Designing a minibinder against an Acetobacter okinawensis sigma factor

How can one binder meet a surface that is partly oily, partly acidic and partly basic? That is the problem at this largely helical site on a sigma factor from Acetobacter okinawensis. Nonpolar side chains favor burial, while charged ones usually need water or a polar partner. All structures and binding outcomes here are computed predictions, with nothing measured.

Target sequence: MTSWSTLLTTLFRSEQRKVEALARRKCTDPEQAADVMQDAFMGLSRLAEPDAVNNPGRLLFTTALAFCPR

Starting binder, 94 residues: SLEEVISFAEDFKEWIDKNIGKEDIKKEFISRLSKLIKLLIENAKELDEDFVDVLVYIAEQKLKRYKNSSDLKKRILIAKKVKTLLDLVIDEAN

Predicted structure:
Amino acid sequence: MTSWSTLLTTLFRSEQRKVEALARRKCTDPEQAADVMQDAFMGLSRLAEPDAVNNPGRLLFTTALAFCPR
Amino acid sequence: SLEEVISFAEDFKEWIDKNIGKEDIKKEFISRLSKLIKLLIENAKELDEDFVDVLVYIAEQKLKRYKNSSDLKKRILIAKKVKTLLDLVIDEAN
């Protein structure tokens, strides 16, 4: 069984560039666009019930894009 | 390996000492890294080295942003995020 930290690390490394590129198109603050994946990783590292997550990749993706300010 | 993580943490302490000028923030980060190193030396348990590497990488990127920022509100926010990251690494090492 792969641990949450291992799975999250794998997703961070494989998805970082893609997520940050999409964030640059959506965020009005370029500094926040550079940070969204880092902030999502930090937040999801503290997740209380990671076993309840059906699609960790989608969760990381949507969490990161939620950090884009309007 | 454990030895590589400890070496990285020692290098990170040196970088903070040389590059972060505000003494209370510098001392806070160095204190956390010293606690991490002590825990790593004392604890022979398994460590998810890849997870810790990502957390440390993120801390380094945020500290570079901190060093380069002149906006006090942004610097305070970045410092809080770095403290959270270091606490996550310490928790992983326990």

The target offers nonpolar F12, F41 and M42, acidic E31, D35 and D39, and basic R13 and R46. The binder faces them with helices 3 and 4, while its loop residue D48 meets the target's S5 and T6. Each design is made from the best design so far and compared with it. Changed residues always belong to the binder.

1. Q: What do F51Y and D53E, both in helix 3, do to the starting binder? A: The predicted effect is positive, and both are carried forward. Y51 keeps phenylalanine's contacts with the target's S5, F41 and S45 and adds a hydrogen bond to S45. The longer E53 forms a salt bridge with the target's R13, which D53 only grazed. Either change could account for the gain.

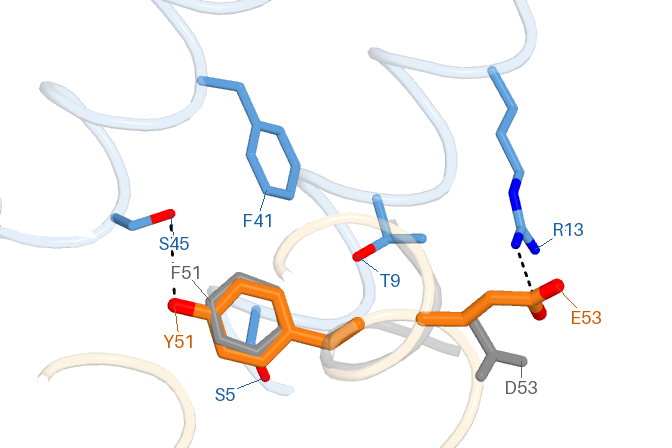
F51Y and D53E near the target's S5, R13, F41 and S45, with old side chains gray, new ones orange and target residues blue. Throughout, dashed lines are the polar contacts of just the one model drawn; the discussion ignores those that don't recur across predictions.

2. Q: How does the binder respond to I58M in helix 3 with L85Y in helix 4? A: The pair is predicted to be strongly deleterious, and the complex can no longer be modelled reliably. I58 had rested against the target's F12, Q38 and F41, and L85 against its M42. Either replacement might fit this largely nonpolar patch poorly.

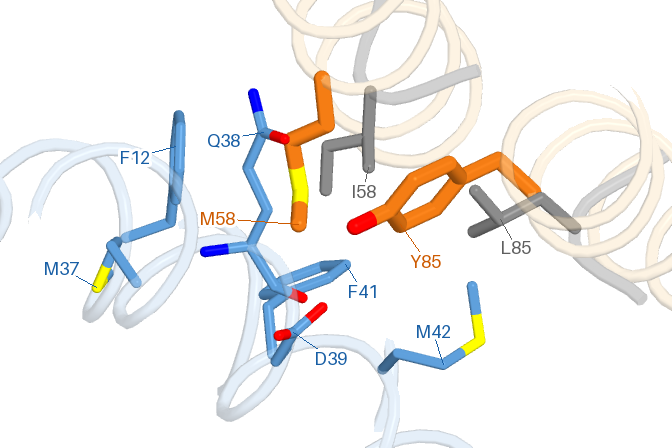
I58M and L85Y with the target's F12, Q38, F41 and M42.

3. Q: What follows from D48N in the binder's loop? A: It is predicted to be neutral and is not kept. D48 hydrogen bonds to the backbone and side chain of the target's T6, whereas N48 bonds to S5 and T6. This looks like an even exchange of polar contacts.

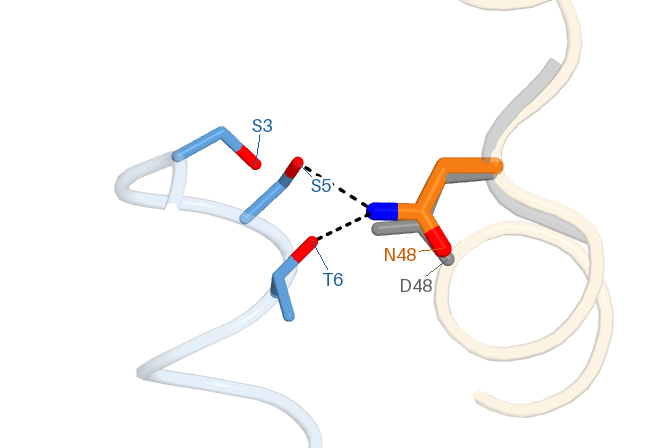
D48N beside the target's S3, S5 and T6.

4. Q: What is the effect of I20K, in another binder loop? A: The change is predicted to be beneficial and is kept. Neither side chain touches the target consistently, so direct contacts do not explain it. Elsewhere, the binder's Y57 gains a hydrogen bond to the target's Q16, I58 meets M42, and Q61 meets Q38. The binder's D48 and Y51 lose their hydrogen bonds to T6 and S45. Lysine may suit an exposed loop better, or subtly shift the pose.

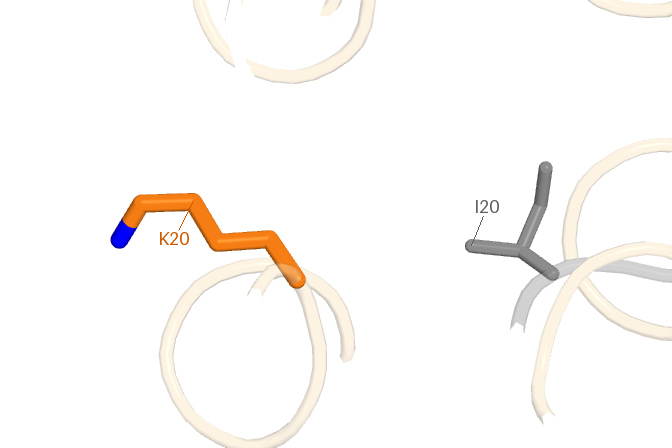
I20K with the old binder laid onto the new pose and no target residue near enough to draw.

5. Q: How do D50A and R65H fare together in helix 3? A: Their predicted effect is strongly negative. A50 gives up aspartate's packing and salt bridge with the target's R13. R65 had lain against the target's E31 and paired with the charges of E31 and D35, but the shorter, mostly uncharged H65 only hydrogen bonds to D35. Either loss could matter.

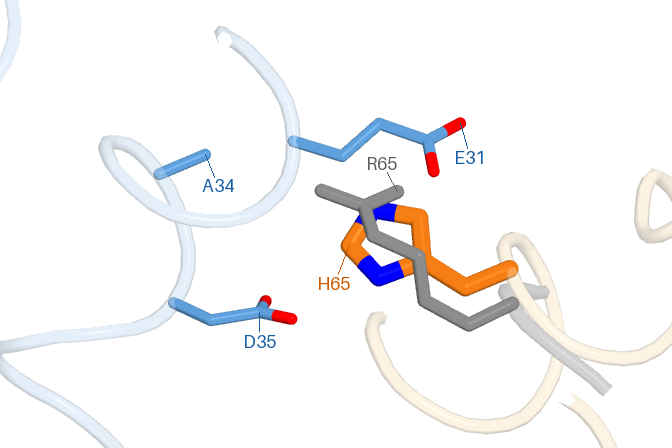
R65H with the target's E31, A34 and D35.

6. Q: What happens with Y57F in helix 3 and L85I in helix 4? A: This design is predicted to be deleterious. F57 still touches the target's F12 but lacks the hydroxyl that bonded to Q16. I85 meets the target's M42, as leucine did. The missing hydrogen bond is a plausible cause, though this design alone cannot separate the changes.

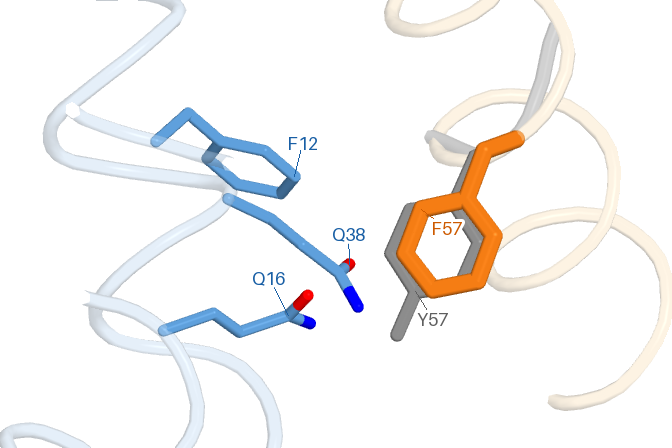
Y57F near the target's F12, Q16 and Q38.

7. Q: What comes of pairing E53W with R65H in helix 3? A: The predicted effect is negative, by a wide margin. W53 only brushes the target's R13, where glutamate formed a salt bridge. H65 hardly reaches the target's D35, and arginine's bridges to E31 and D35 are gone. R65H also appears in design 5, which casts suspicion on it without isolating it.

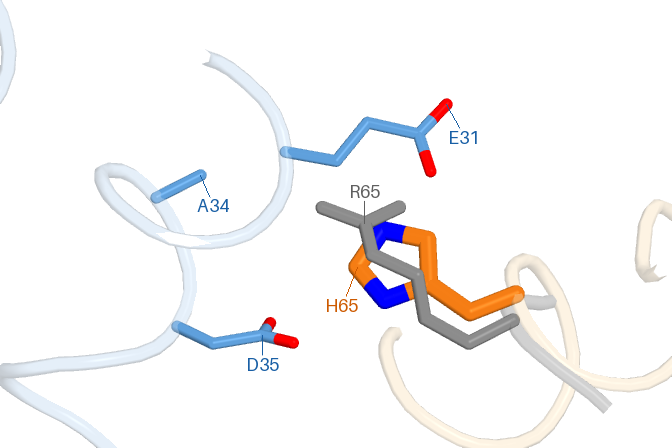
R65H facing the target's E31, A34 and D35.

8. Q: What does K74Q do in helix 4? A: It is predicted to be deleterious. K74 forms a salt bridge with the target's E31, while Q74 makes only glancing contact. Glutamine is polar but uncharged, so the positive charge appears to be what counts here.

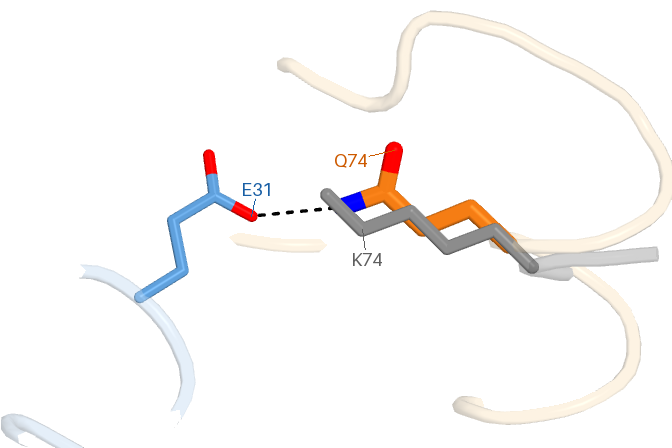
K74Q opposite the target's E31.

9. Q: How does R65N perform in helix 3? A: The predicted effect is negative. N65 hydrogen bonds to the target's D35 but loses the packing against E31 and the salt bridges to both acids. This single change suggests that arginine's reach and charge matter, which also fits both histidine designs.

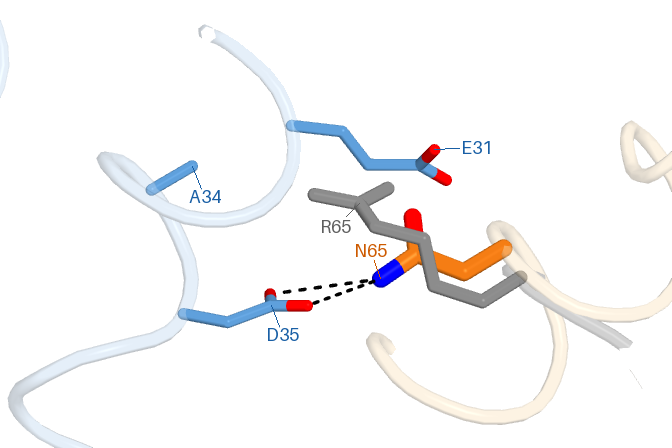
R65N near the target's E31, A34 and D35.

10. Q: What results from Q61H in helix 3 with D87E in helix 4? A: Together they are predicted to be highly deleterious. H61 keeps glutamine's contact with the target's Q38, leans on E31, and hydrogen bonds to E31 and D35. E87 retains the salt bridge to the target's R46 but loses aspartate's packing there. These contacts do not explain so large a drop.

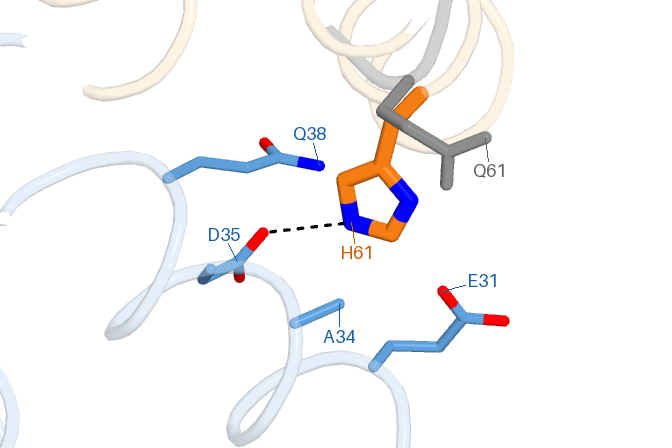
Q61H among the target's E31, A34, D35 and Q38.

11. Q: What does L85I in helix 4 do alone? A: The predicted effect is neutral, so leucine stays. Both side chains rest against the target's M42, which apparently accepts either isomer. This points to Y57F, and probably its lost bond to the target's Q16, as the liability in design 6.

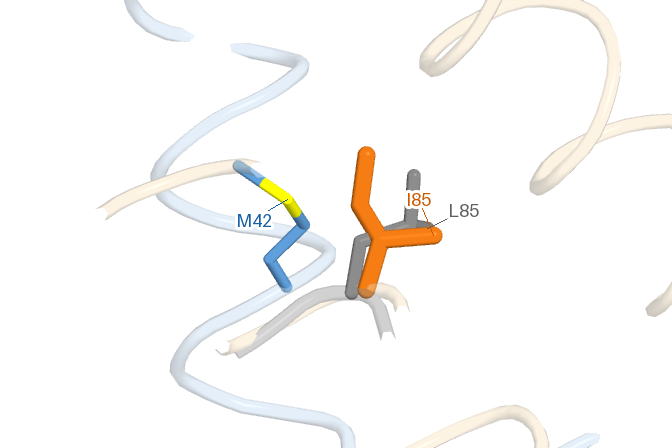
L85I beside the target's M42.

12. Q: How is K62W received in helix 3? A: A large negative effect is predicted. K62 hydrogen bonds to the target's Q38 and forms a salt bridge with D39. W62 trades both for contact with the target's M42, and the binder's Q61 loses its packing against Q38. A bulky ring seems a poor substitute for a charge beside this acidic stretch.

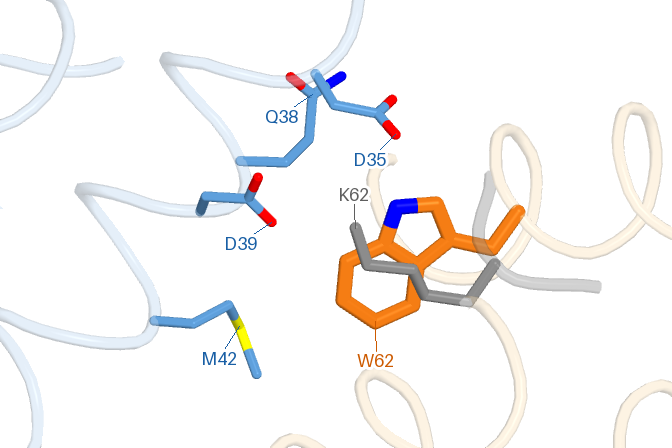
K62W with the target's D35, Q38, D39 and M42.

13. Q: What is the outcome of L55F in helix 3? A: It is predicted to be severely deleterious, leaving no dependable model of the complex. L55 has only slight contact with the target's F41, so lost contacts explain little. The larger ring may crowd the interface or disturb the binder's own core.

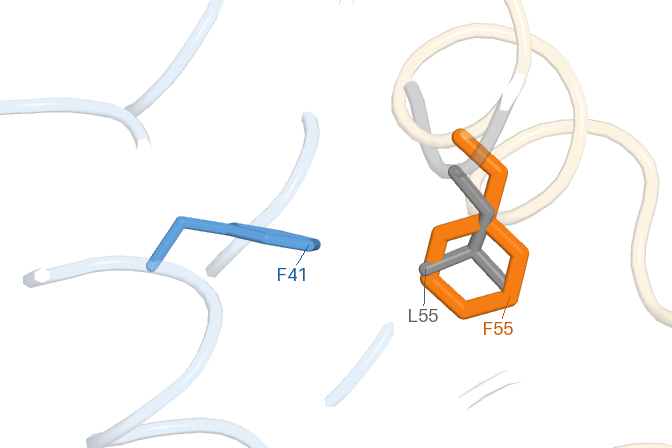
L55F near the target's F41.

14. Q: What does K62N bring to helix 3? A: Its predicted effect is negative, though less so than tryptophan's. N62 preserves the hydrogen bond to the target's Q38 but cannot form the salt bridge with D39. Both replacements lose that bridge, suggesting that lysine's charge is valuable.

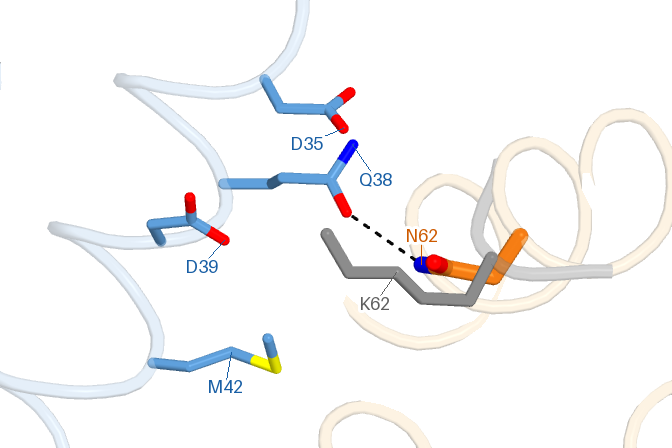
K62N facing the target's D35, Q38, D39 and M42.

15. Q: How does the loop change D48N fare in a binder that now carries I20K? A: It is predicted to be beneficial and is carried forward. Here D48 scarcely contacts the target's S5 and T6, while N48 hydrogen bonds to both. In design 3, aspartate already had hydrogen bonds of its own, which may be why the same change made no difference then.

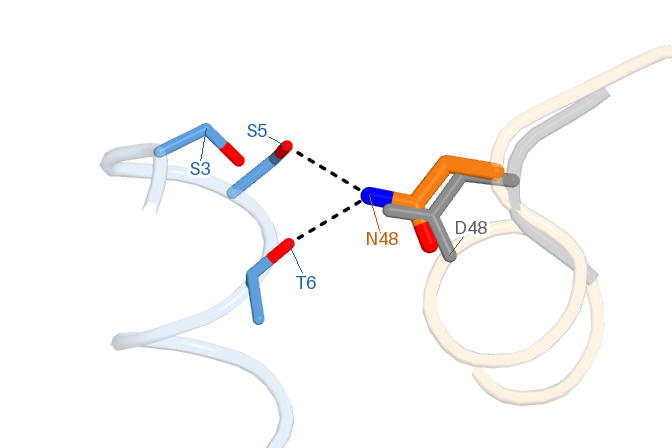
D48N with the target's S3, S5 and T6.

16. Q: What follows from D87W in helix 4? A: The change is predicted to be neutral and is set aside. D87 forms a salt bridge with the target's R46, which W87 merely skims. That bridge seems dispensable, although a new one between the binder's K62 and the target's D35 may compensate.

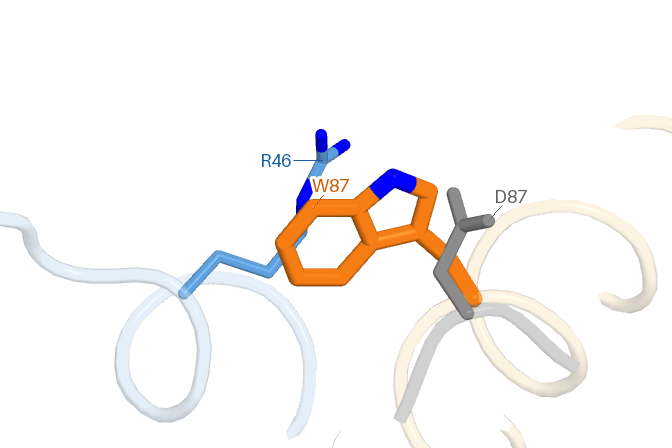
D87W beside the target's R46.

17. Q: What is the effect of D50N in helix 3? A: The predicted effect is neutral, and aspartate remains. N50 loses the packing and salt bridge with the target's R13, only grazing it and T9. The binder's E53 may be partner enough for R13. This hints that R65H was the costlier change in design 5, though alanine was never tried alone.

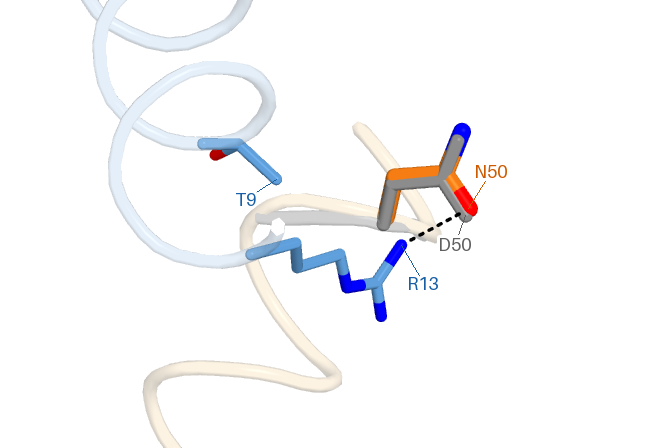
D50N near the target's T9 and R13.

18. Q: How does K81H fare in helix 4? A: Histidine is predicted to be deleterious. K81 lies along the target's D39 and forms a salt bridge with it, whereas H81 makes little contact with D39 or M42. A long, positive side chain again seems to suit the acidic region.

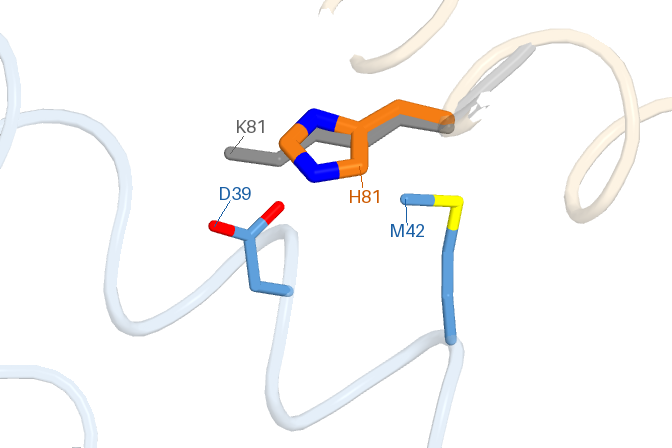
K81H with the target's D39 and M42.

19. Q: What does I58L do in helix 3? A: The predicted effect is sharply negative, with no trustworthy bound pose. I58 nestles against the target's Q38, F41 and M42. Leucine is equally large and nonpolar but branches farther from the backbone, so shape probably matters. The methionine in design 2 also lacks isoleucine's branching.

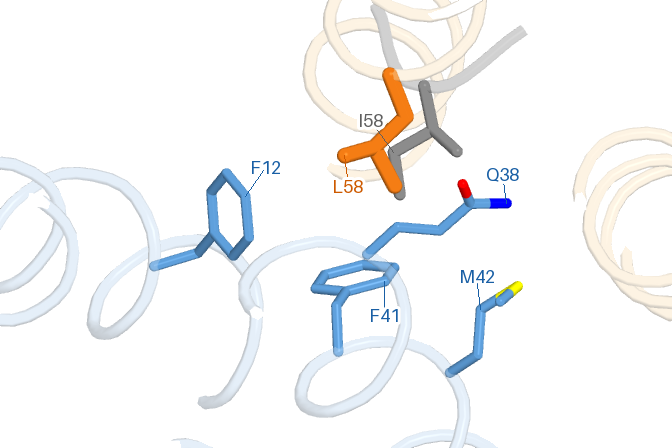
I58L among the target's F12, Q38, F41 and M42.

The best design overall is design 15, which carries I20K, D48N, F51Y and D53E. Its interface is modelled with confidence, and it is predicted to be a large improvement on the start.

Final binder: SLEEVISFAEDFKEWIDKNKGKEDIKKEFISRLSKLIKLLIENAKELNEDYVEVLVYIAEQKLKRYKNSSDLKKRILIAKKVKTLLDLVIDEAN

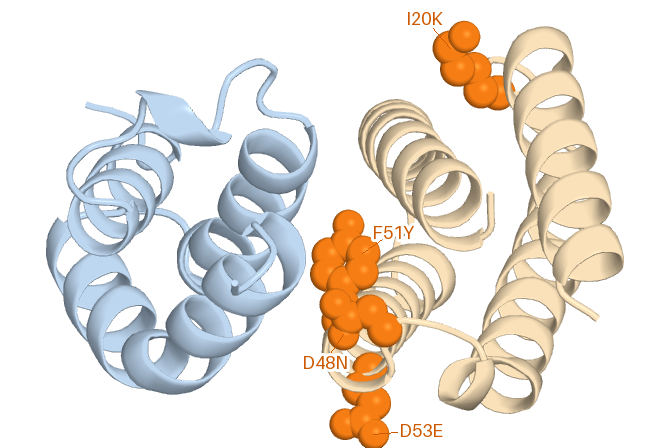
The whole final complex, with the target pale blue, the binder pale orange and side chains that differ from the start as orange spheres.

What does this target want from a binder? The predictions favor a closely fitted nonpolar center, with the binder's Y51, V54, Y57, I58, T84, L85 and L88 covering the target's F12, F41 and M42. They favor isoleucine at binder position 58 and leucine over phenylalanine at 55, while 85 accepts leucine or isoleucine.

The predictions also favor long, positive side chains facing the target's E31, D35 and D39, supplied by the binder's K62, R65, K74 and K81. Every replacement tried at those positions fared worse. Charge pairing with the target's arginines looks more forgiving at binder positions 50 and 87, at least with E53 retained opposite R13.

At the edges, the favored arrangement has the binder's Y57 bonding to the target's Q16 and N48 to S5 and T6, with lysine at binder position 20, away from the interface. The changes to avoid, on these predictions, are reshaping position 58, enlarging position 55, and removing positive charge opposite the target's acids.